# Fitting an antibody Fv to glyoxalase I

A glutamine projects from a helix of this gammaproteobacterial glyoxalase I, right where the antibody's heavy and light chains meet. Around it lie glutamates, prolines and aromatic side chains. All structures and outcomes here are computational predictions of the interface, not measurements.

Target: MKTSDPQENAVKKLLSELEVELRRQNLWESAPPSSHQLSSTEPFCVDTLSLPQWLQWIFIPRIKAIMDGGGVLPSNCEIAPYAEQVLPEVPEYTDRVQNLIEKIDTKLS

Starting Fv: VH: QVQLVQSGAEVKKPGASVKLSCKASGYTSTFRSANWVRQAPGQGLEWIGRINLYTGETSYAQKFQGRATLTADESTSTAYMELSSLRSEDTAVYFCARPYRQKNQGLKEYWGQGTLVTVSS VL: DIQMTQSPSSLSASVGDRVTITCRASQSFFSVLNWYQQKPGKAPKLLIYANLRLPSGVPSRFSGSGSGTDFTLTISSLQPEDFATYYCQQLGLKPRTFGQGTKVEIK

Modelled complex:
Amino acid sequence: MKTSDPQENAVKKLLSELEVELRRQNLWESAPPSSHQLSSTEPFCVDTLSLPQWLQWIFIPRIKAIMDGGGVLPSNCEIAPYAEQVLPEVPEYTDRVQNLIEKIDTKLS
Amino acid sequence: QVQLVQSGAEVKKPGASVKLSCKASGYTSTFRSANWVRQAPGQGLEWIGRINLYTGETSYAQKFQGRATLTADESTSTAYMELSSLRSEDTAVYFCARPYRQKNQGLKEYWGQGTLVTVSS
Amino acid sequence: DIQMTQSPSSLSASVGDRVTITCRASQSFFSVLNWYQQKPGKAPKLLIYANLRLPSGVPSRFSGSGSGTDFTLTISSLQPEDFATYYCQQLGLKPRTFGQGTKVEIK
């Protein structure tokens, strides 16, 4: 039964909170980036996407798909150091986004 | 003008502890975290650890786990590093480095002037 | 821990030269890499963050590239103030680690 995995339950909750915060701050887009942008081979799509875009269009769907398919969640990787560097470039309020990313990193470590 | 000011040089004997400070001045609400980095004479840079001043969350290099303790006082925008059980190889300049959050700006990272800690018998 | 190995350890160059410094990771990671410049007796200065981004005030002759395990700092036309030691730092895996440094000396 999937409901017995505390890590997955915590991650699901945090991803939901992240989407809510991105929407609250007008960082959630209604239309996807171009296929060229989404096809970037650079980490975080650093050359084609902002971090809020990468979270919405790449990260959240990827983690949900892994959990839905019974796969192994990534470990030993961190988004928070990148977020700390690039979220200040975003004109919207991003402090809560940063805090949520730090919590997600903790659950995925 | 924004600055990071570190505490003064320390001379310690082996086995002692040292507590260093790093205070931000100016518009301080934009400093979120502090990293501690050291440099032994003639050597490269070595990352010690990081603290988030708002949440208190810390992380450490394995080499310093158990000996280094990072704390902070958010109200004064001051980060602290305590290193215990000092040895001669802990002789180094200890830097704090803090990212500066500013809307619509690229990353700025401020460094303190460094604090020399000398451990000798 | 990820080891970051810089090449070369030192180099001699003349003003106007194009200088390339490489940094190799012992394993692949979410590539979050900084480059720092340090002059004797001074704190390091951030030159490049997030692999390729320049902080405000850093001259455009500095550029970063690379991903996976191999990263490069390029100085397109070396200036007198660029003679220093350069460090890479990875931030994509715990713990953060520096390369051993590359000293750029005047020829």
């Amino acid at each position: 039964m999937k409901t017995s995995d505390p890590q997955e339950n915590a991650v699901k909750k945090l991803l939901s909170e992240l989407e809510v915060e991105l929407r609250r701050q007008n960082l959630w887009e209604s239309a996807p980036p171009s296929s060229h942008q989404l096809s970037s081979t650079e980490p975080f799509c650093v050359d084609t996407l902002s971090l809020p875009q990468w979270l919405q269009w790449i990260f959240i769907p990827r983690i949900k798909a892994i959990m839905d398919g019974g796969g192994v969640l990534p470990s030993n990787c961190e988004i928070a150091p990148y977020a700390e560097q690039v979220l200040p470039e975003v004109p919207e309020y991003t402090d809560r986004v940063q805090n949520l990313i730090e919590k997600i990193d903790t659950k995925l470590s | 003008q924004v600055q990071l000011v570190q505490s003064g040089a320390e001379v310690k004997k082996p086995g002692a502890s040292v507590k260093l400070s790093c205070k931000a001045s100016g518009y301080t609400s934009t400093f979120r975290s502090a990293n501690w980095v050291r440099q032994a004479p003639g050597q490269g840079l070595e990352w010690i650890g990081r603290i988030n001043l708002y949440t208190g969350e810390t992380s450490y290099a394995q080499k310093f786990q158990g000996r280094a303790t990072l704390t902070a006082d958010e109200s004064t925008s001051t980060a602290y590093m305590e290193l215990s059980s000092l040895r001669s190889e802990d002789t180094a300049v200890y830097f704090c480095a803090r990212p500066y959050r500013q809307k619509n700006q690229g990353l700025k990272e401020y460094w303190g002037q460094g604090t020399l800690v000398t451990v000798s018998s | 821990d990820i080891q970051m190995t810089q090449s070369p350890s030192s180099l001699s160059a003349s003003v106007g030269d194009r200088v390339t410094i490489t940094c190799r990771a012992s394993q692949s990671f979410f590539s979050v890499l900084n480059w720092y410049q340090q002059k004797p007796g001074k704190a390091p200065k951030l030159l490049i963050y997030a692999n390729l981004r320049l902080p405000s005030g850093v001259p455009s002759r500095f550029s970063g590239s690379g991903s996976g395990t191999d990263f490069t700092l390029t100085i397109s036309s070396l200036q007198p103030e660029d003679f220093a030691t350069y460090y890479c730092q990875q931030l994509g895996l715990k713990p953060r680690t520096f390369g051993q440094g590359t000293k750029v000396e005047i020829k």

Numbering runs sequentially along each chain, so that glutamine is target Gln85. Each mutant is compared with the parent sequence, meaning the best design so far.

## The light-chain framework and the third loops

With phenylalanine in place of light-chain Tyr49, predicted binding is essentially unchanged. This framework ring still rests against target Gln85 but loses its hydrogen bond to Glu89, suggesting that the hydroxyl is dispensable.

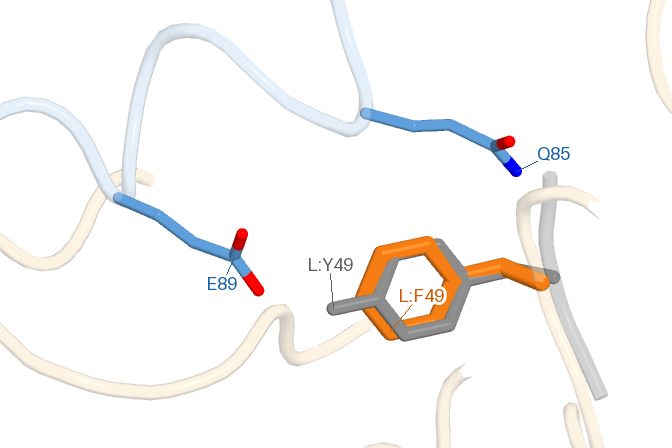
Phenylalanine in place of light-chain Tyr49 near target Gln85 and Glu89, with the old side chain gray, the new one orange and target residues blue. Only one of the repeated predictions is pictured each time, with dashes for its possible hydrogen bonds; the text counts only contacts that most of the models share.

Combining threonine in place of heavy-chain Pro99 with tryptophan in place of light-chain Leu93 also leaves predicted binding about the same. Threonine gives up the proline's contact with target Glu84, while tryptophan trades target Cys77 for Asn76. Neither is kept.

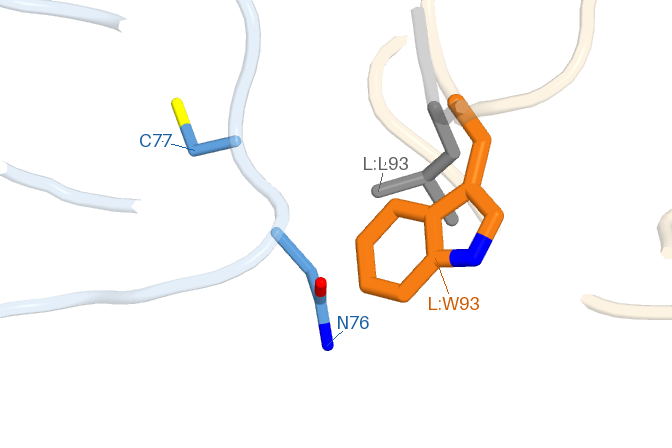
Tryptophan in place of light-chain Leu93, with target Asn76 and Cys77.

Next comes glutamine in place of light-chain Arg96, and predicted binding is improved. Both side chains only graze the target, so the benefit may be indirect. Heavy-chain Ser33 gains a backbone hydrogen bond to target Glu84, and heavy-chain Arg50 and Asn52 settle against target Pro81 and Glu102, respectively. Removing a long, charged side chain may let these residues seat better. This becomes the parent sequence.

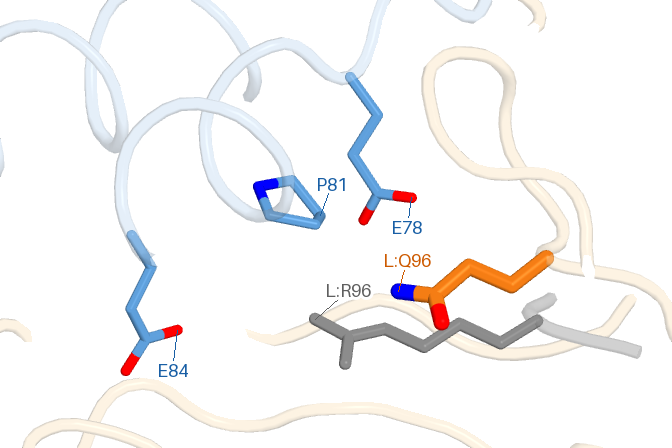
Glutamine in place of light-chain Arg96, with target Glu78, Pro81 and Glu84.

## Around target Glu84 and Gln85

Histidine in place of heavy-chain Thr55, serine in place of heavy-chain Pro99 and tyrosine in place of light-chain Phe30 together reduce predicted binding. Histidine retains the contact with target Asn99, but serine loses Glu84. Tyrosine stays against target Phe44 and Trp54, exchanging Cys77 contact for a hydrogen bond to Arg62. The cost cannot be assigned to one substitution.

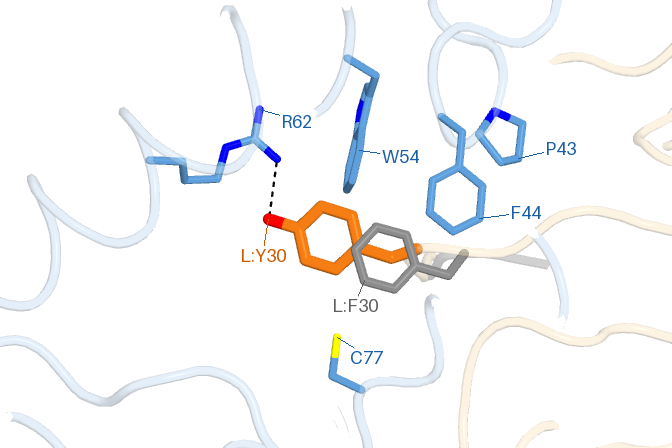
Tyrosine in place of light-chain Phe30, with target Phe44, Trp54, Arg62 and Cys77.

With glutamine in place of heavy-chain Arg50, predicted binding is greatly reduced, and the complex cannot be modelled reliably. This CDR-H2 arginine forms salt bridges with target Glu84 and Glu102. A shorter, neutral side chain probably cannot hold those carboxylates.

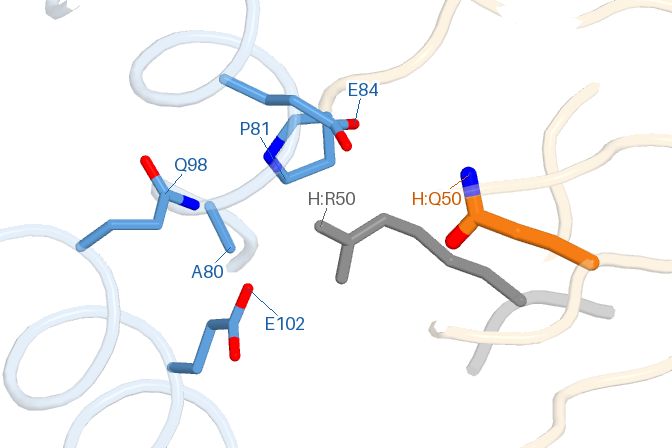
Glutamine in place of heavy-chain Arg50, with target Pro81, Glu84 and Glu102.

Putting arginine in place of light-chain Asn34 reduces predicted binding. The small amide hydrogen-bonds to target Gln85, whereas arginine merely leans against it. Heavy-chain Ser33 also loses its backbone bond to target Glu84, hinting that the extra bulk disturbs the neighbourhood.

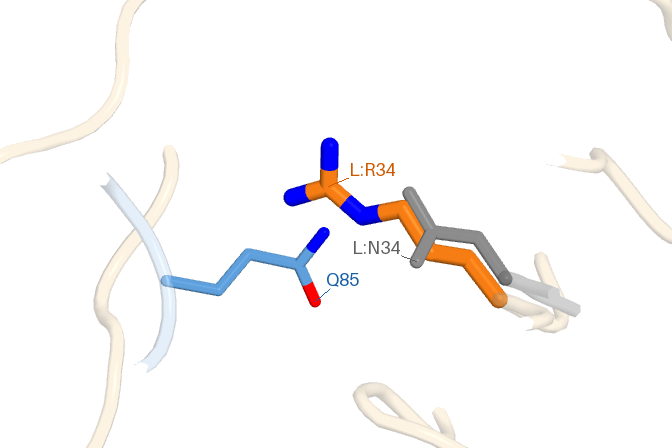
Arginine in place of light-chain Asn34, beside target Gln85.

For asparagine in place of heavy-chain Ser33 plus isoleucine in place of light-chain Arg53, predicted binding is sharply reduced, with no dependable binding geometry. In the parent sequence, the serine hydrogen-bonds to target Glu84 and the arginine pairs with Glu89. Asparagine may crowd its site and isoleucine cannot form a salt bridge, so either could be responsible.

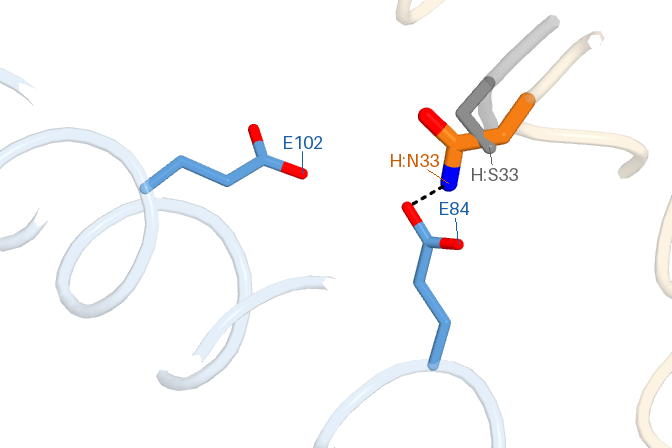
Asparagine in place of heavy-chain Ser33, with target Glu84 and Glu102.

## The face around target Tyr82

Isoleucine in place of heavy-chain Leu107, together with phenylalanine in place of light-chain Leu91, leaves predicted binding roughly unchanged. Isoleucine preserves the contact with target Gln85. Phenylalanine lies against target Pro81, Tyr82 and Gln85, where leucine makes only glancing contact, yet the pair brings no net gain.

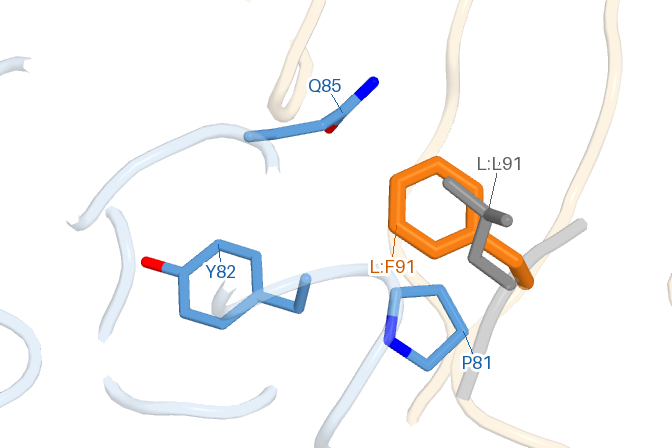
Phenylalanine in place of light-chain Leu91, with target Pro81, Tyr82 and Gln85.

With isoleucine in place of heavy-chain Glu57, light-chain Val32 and light-chain Leu91, predicted binding is improved. Heavy-chain Ile57 loses a hydrogen bond to target Thr106 but removes a negative charge beside Glu102. Light-chain Ile32 extends the valine's contacts with target Phe44 and Tyr82 to Pro43 and Val46, while light-chain Ile91 meets Pro81 and Tyr82. Less repulsion and fuller hydrophobic contact could both contribute. All three enter the parent sequence.

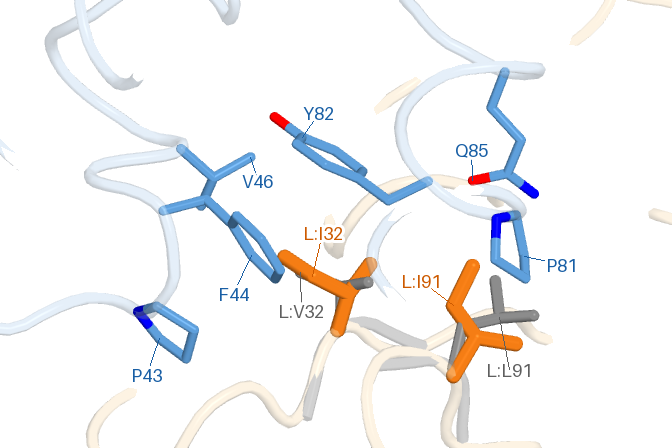
Isoleucine in place of light-chain Val32 and Leu91, with target Pro43, Phe44, Val46, Pro81 and Tyr82.

Glutamine in place of light-chain Tyr49 reduces predicted binding. It hydrogen-bonds to target Gln85, but the ring's packing and the bond to Glu89 disappear, as does light-chain Asn34's bond to Gln85. Since phenylalanine is tolerated here, the aromatic surface is probably what matters.

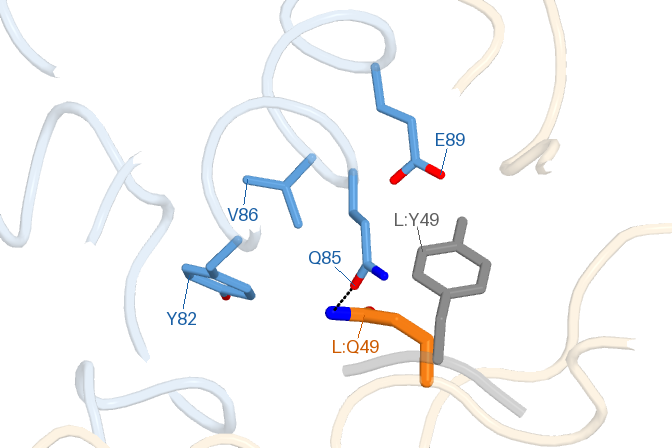
Glutamine in place of light-chain Tyr49, with target Gln85 and Glu89.

When the substitution is leucine in place of light-chain Ile32, predicted binding is reduced. Both isomers touch target Pro43, Phe44, Val46 and Tyr82, so these contacts do not explain the difference. Branching near the backbone, as in isoleucine and valine, may fit better.

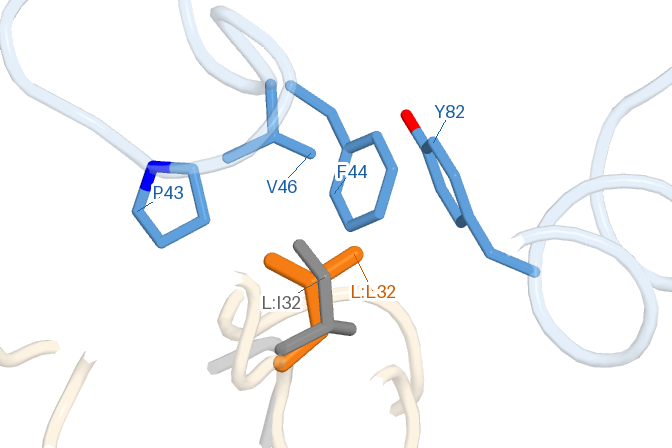
Leucine in place of light-chain Ile32, with target Pro43, Phe44, Val46 and Tyr82.

## The first loops and their neighbours

A mutant with lysine in place of heavy-chain Arg32, valine in place of light-chain Ser28 and glutamate in place of light-chain Gly92 has reduced predicted binding. Lysine keeps the salt bridge to target Asp95 but loses the arginine's contacts with Gln98 and Asn99. Valine makes no lasting contact. Glutamate retains the backbone bond to target Glu78 while bringing a like charge near it. The lost contacts and added charge are both plausible causes.

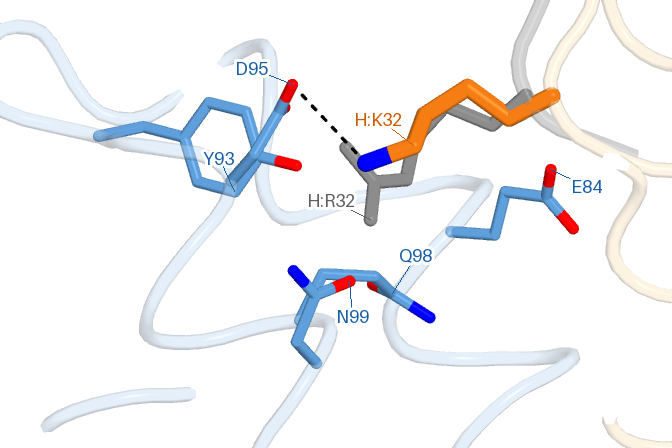
Lysine in place of heavy-chain Arg32, with target Asp95, Gln98 and Asn99.

On the light chain, lysine in place of Ser31, leucine in place of Ile32 and glutamine in place of Asn34 reduce predicted binding. Their contacts hardly change: lysine skims target Pro43, leucine keeps the same neighbours, and glutamine still bonds to Gln85. Leucine is unfavorable alone and may account for the result.

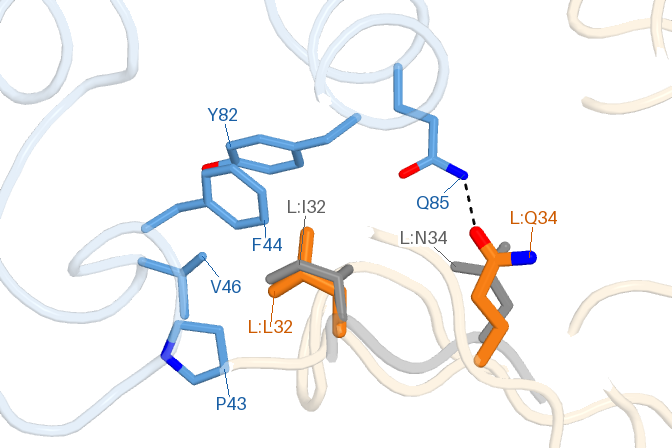
Leucine in place of light-chain Ile32 and glutamine in place of light-chain Asn34, with target Phe44, Tyr82 and Gln85.

## CDR-H2 and the surrounding rim

With glutamate in place of heavy-chain Tyr54 and asparagine in place of light-chain Leu93, predicted binding is improved. The tyrosine has no steady contact, and glutamate only brushes target Asn99. Leucine and asparagine both sit loosely by target Asn76. The contacts offer no clear explanation, though polar residues may suit these peripheral positions. Both join the parent sequence.

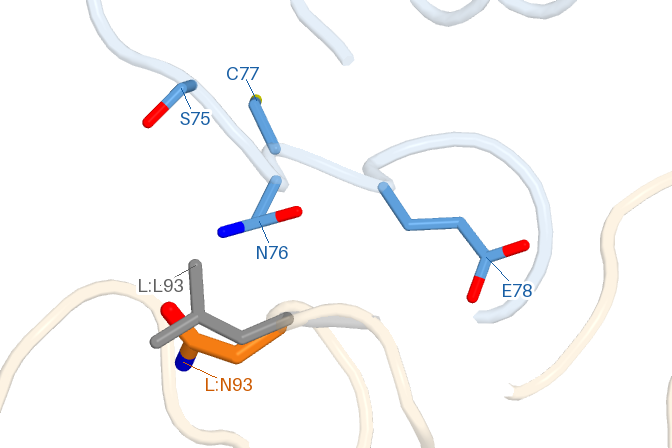
Asparagine in place of light-chain Leu93, with target Asn76 and Cys77.

Lysine in place of heavy-chain Arg50, aspartate in place of light-chain Ser31 and glutamate in place of light-chain Tyr49 greatly reduce predicted binding, leaving the docking uncertain. Lysine may not span target Glu84 and Glu102 as arginine does. However, the mutant also removes the ring beside target Gln85 and adds acids near Glu89 and Pro43, so lysine cannot be judged alone.

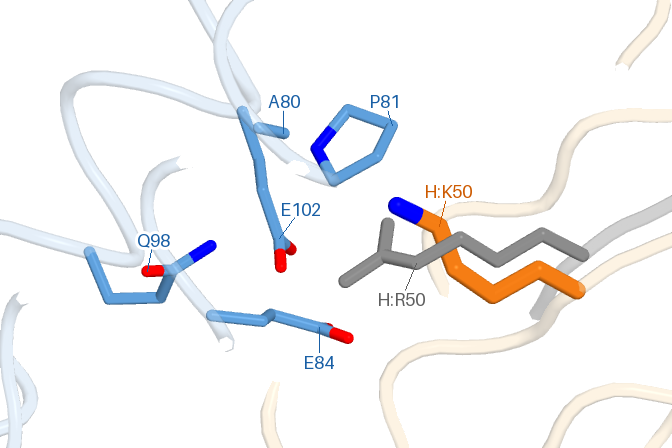
Lysine in place of heavy-chain Arg50, with target Glu84 and Glu102.

With tyrosine in place of heavy-chain Asn104, tyrosine in place of light-chain Phe30 and glutamate in place of light-chain Tyr49, predicted binding is greatly reduced. Heavy-chain Tyr104 keeps the contact with target Pro91 but loses the backbone bond to Pro88. Light-chain Tyr30 slips from target Trp54 and Cys77 and only grazes Phe44, while light-chain Glu49 loses Glu89 and scarcely reaches Gln85. These losses probably add up.

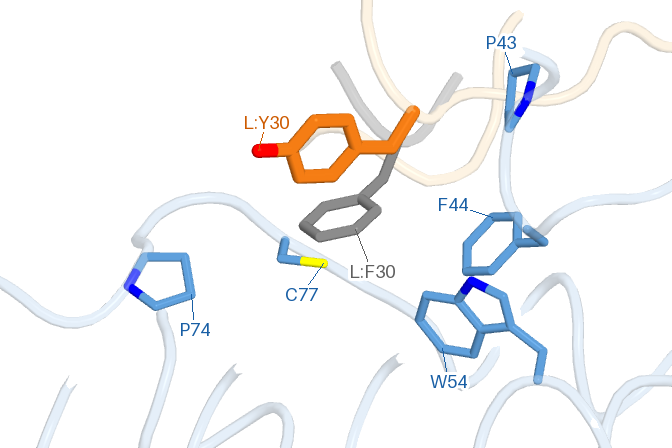
Tyrosine in place of light-chain Phe30, with target Phe44, Trp54 and Cys77.

## What the target asks of a binder

The best design carries heavy-chain Glu54 and Ile57 with light-chain Ile32, Ile91, Asn93 and Gln96. Its predicted binding is greatly improved over the start, and its interface is modelled with confidence.

Final Fv: VH: QVQLVQSGAEVKKPGASVKLSCKASGYTSTFRSANWVRQAPGQGLEWIGRINLETGITSYAQKFQGRATLTADESTSTAYMELSSLRSEDTAVYFCARPYRQKNQGLKEYWGQGTLVTVSS VL: DIQMTQSPSSLSASVGDRVTITCRASQSFFSILNWYQQKPGKAPKLLIYANLRLPSGVPSRFSGSGSGTDFTLTISSLQPEDFATYYCQQIGNKPQTFGQGTKVEIK

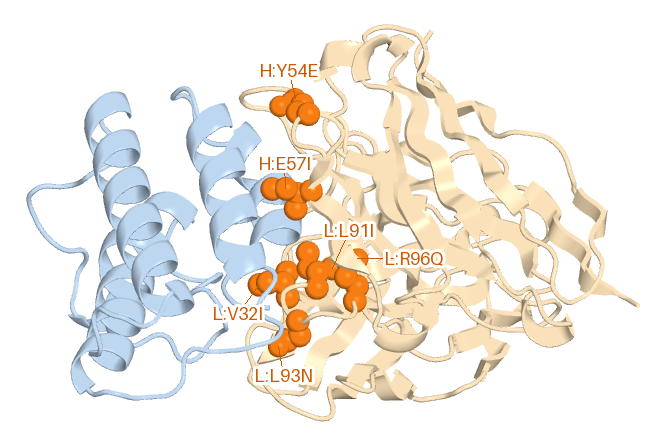
The final complex, with the target pale blue, the binder pale orange and side chains that differ from the start as orange spheres.

At target Glu84 and Glu102, the predictions favor arginine at heavy-chain position 50. Around Gln85, they favor an aromatic ring at light-chain position 49 and a small amide at 34. The hydrophobic face formed by target Phe44, Val46, Pro81 and Tyr82 suits isoleucine at light-chain position 32.

Grouped substitutions give weaker support for light-chain Phe30, Arg53 and Ile91, and for heavy-chain Arg32, Ser33 and Ile57. Loosely engaged positions also matter, with glutamine preferred to arginine at light-chain position 96.

The predictions argue against neutralizing heavy-chain Arg50, removing the ring of light-chain Tyr49, or using arginine at light-chain position 34 or leucine at 32. New acids beside the target's glutamates also look risky, although they appear only alongside other substitutions.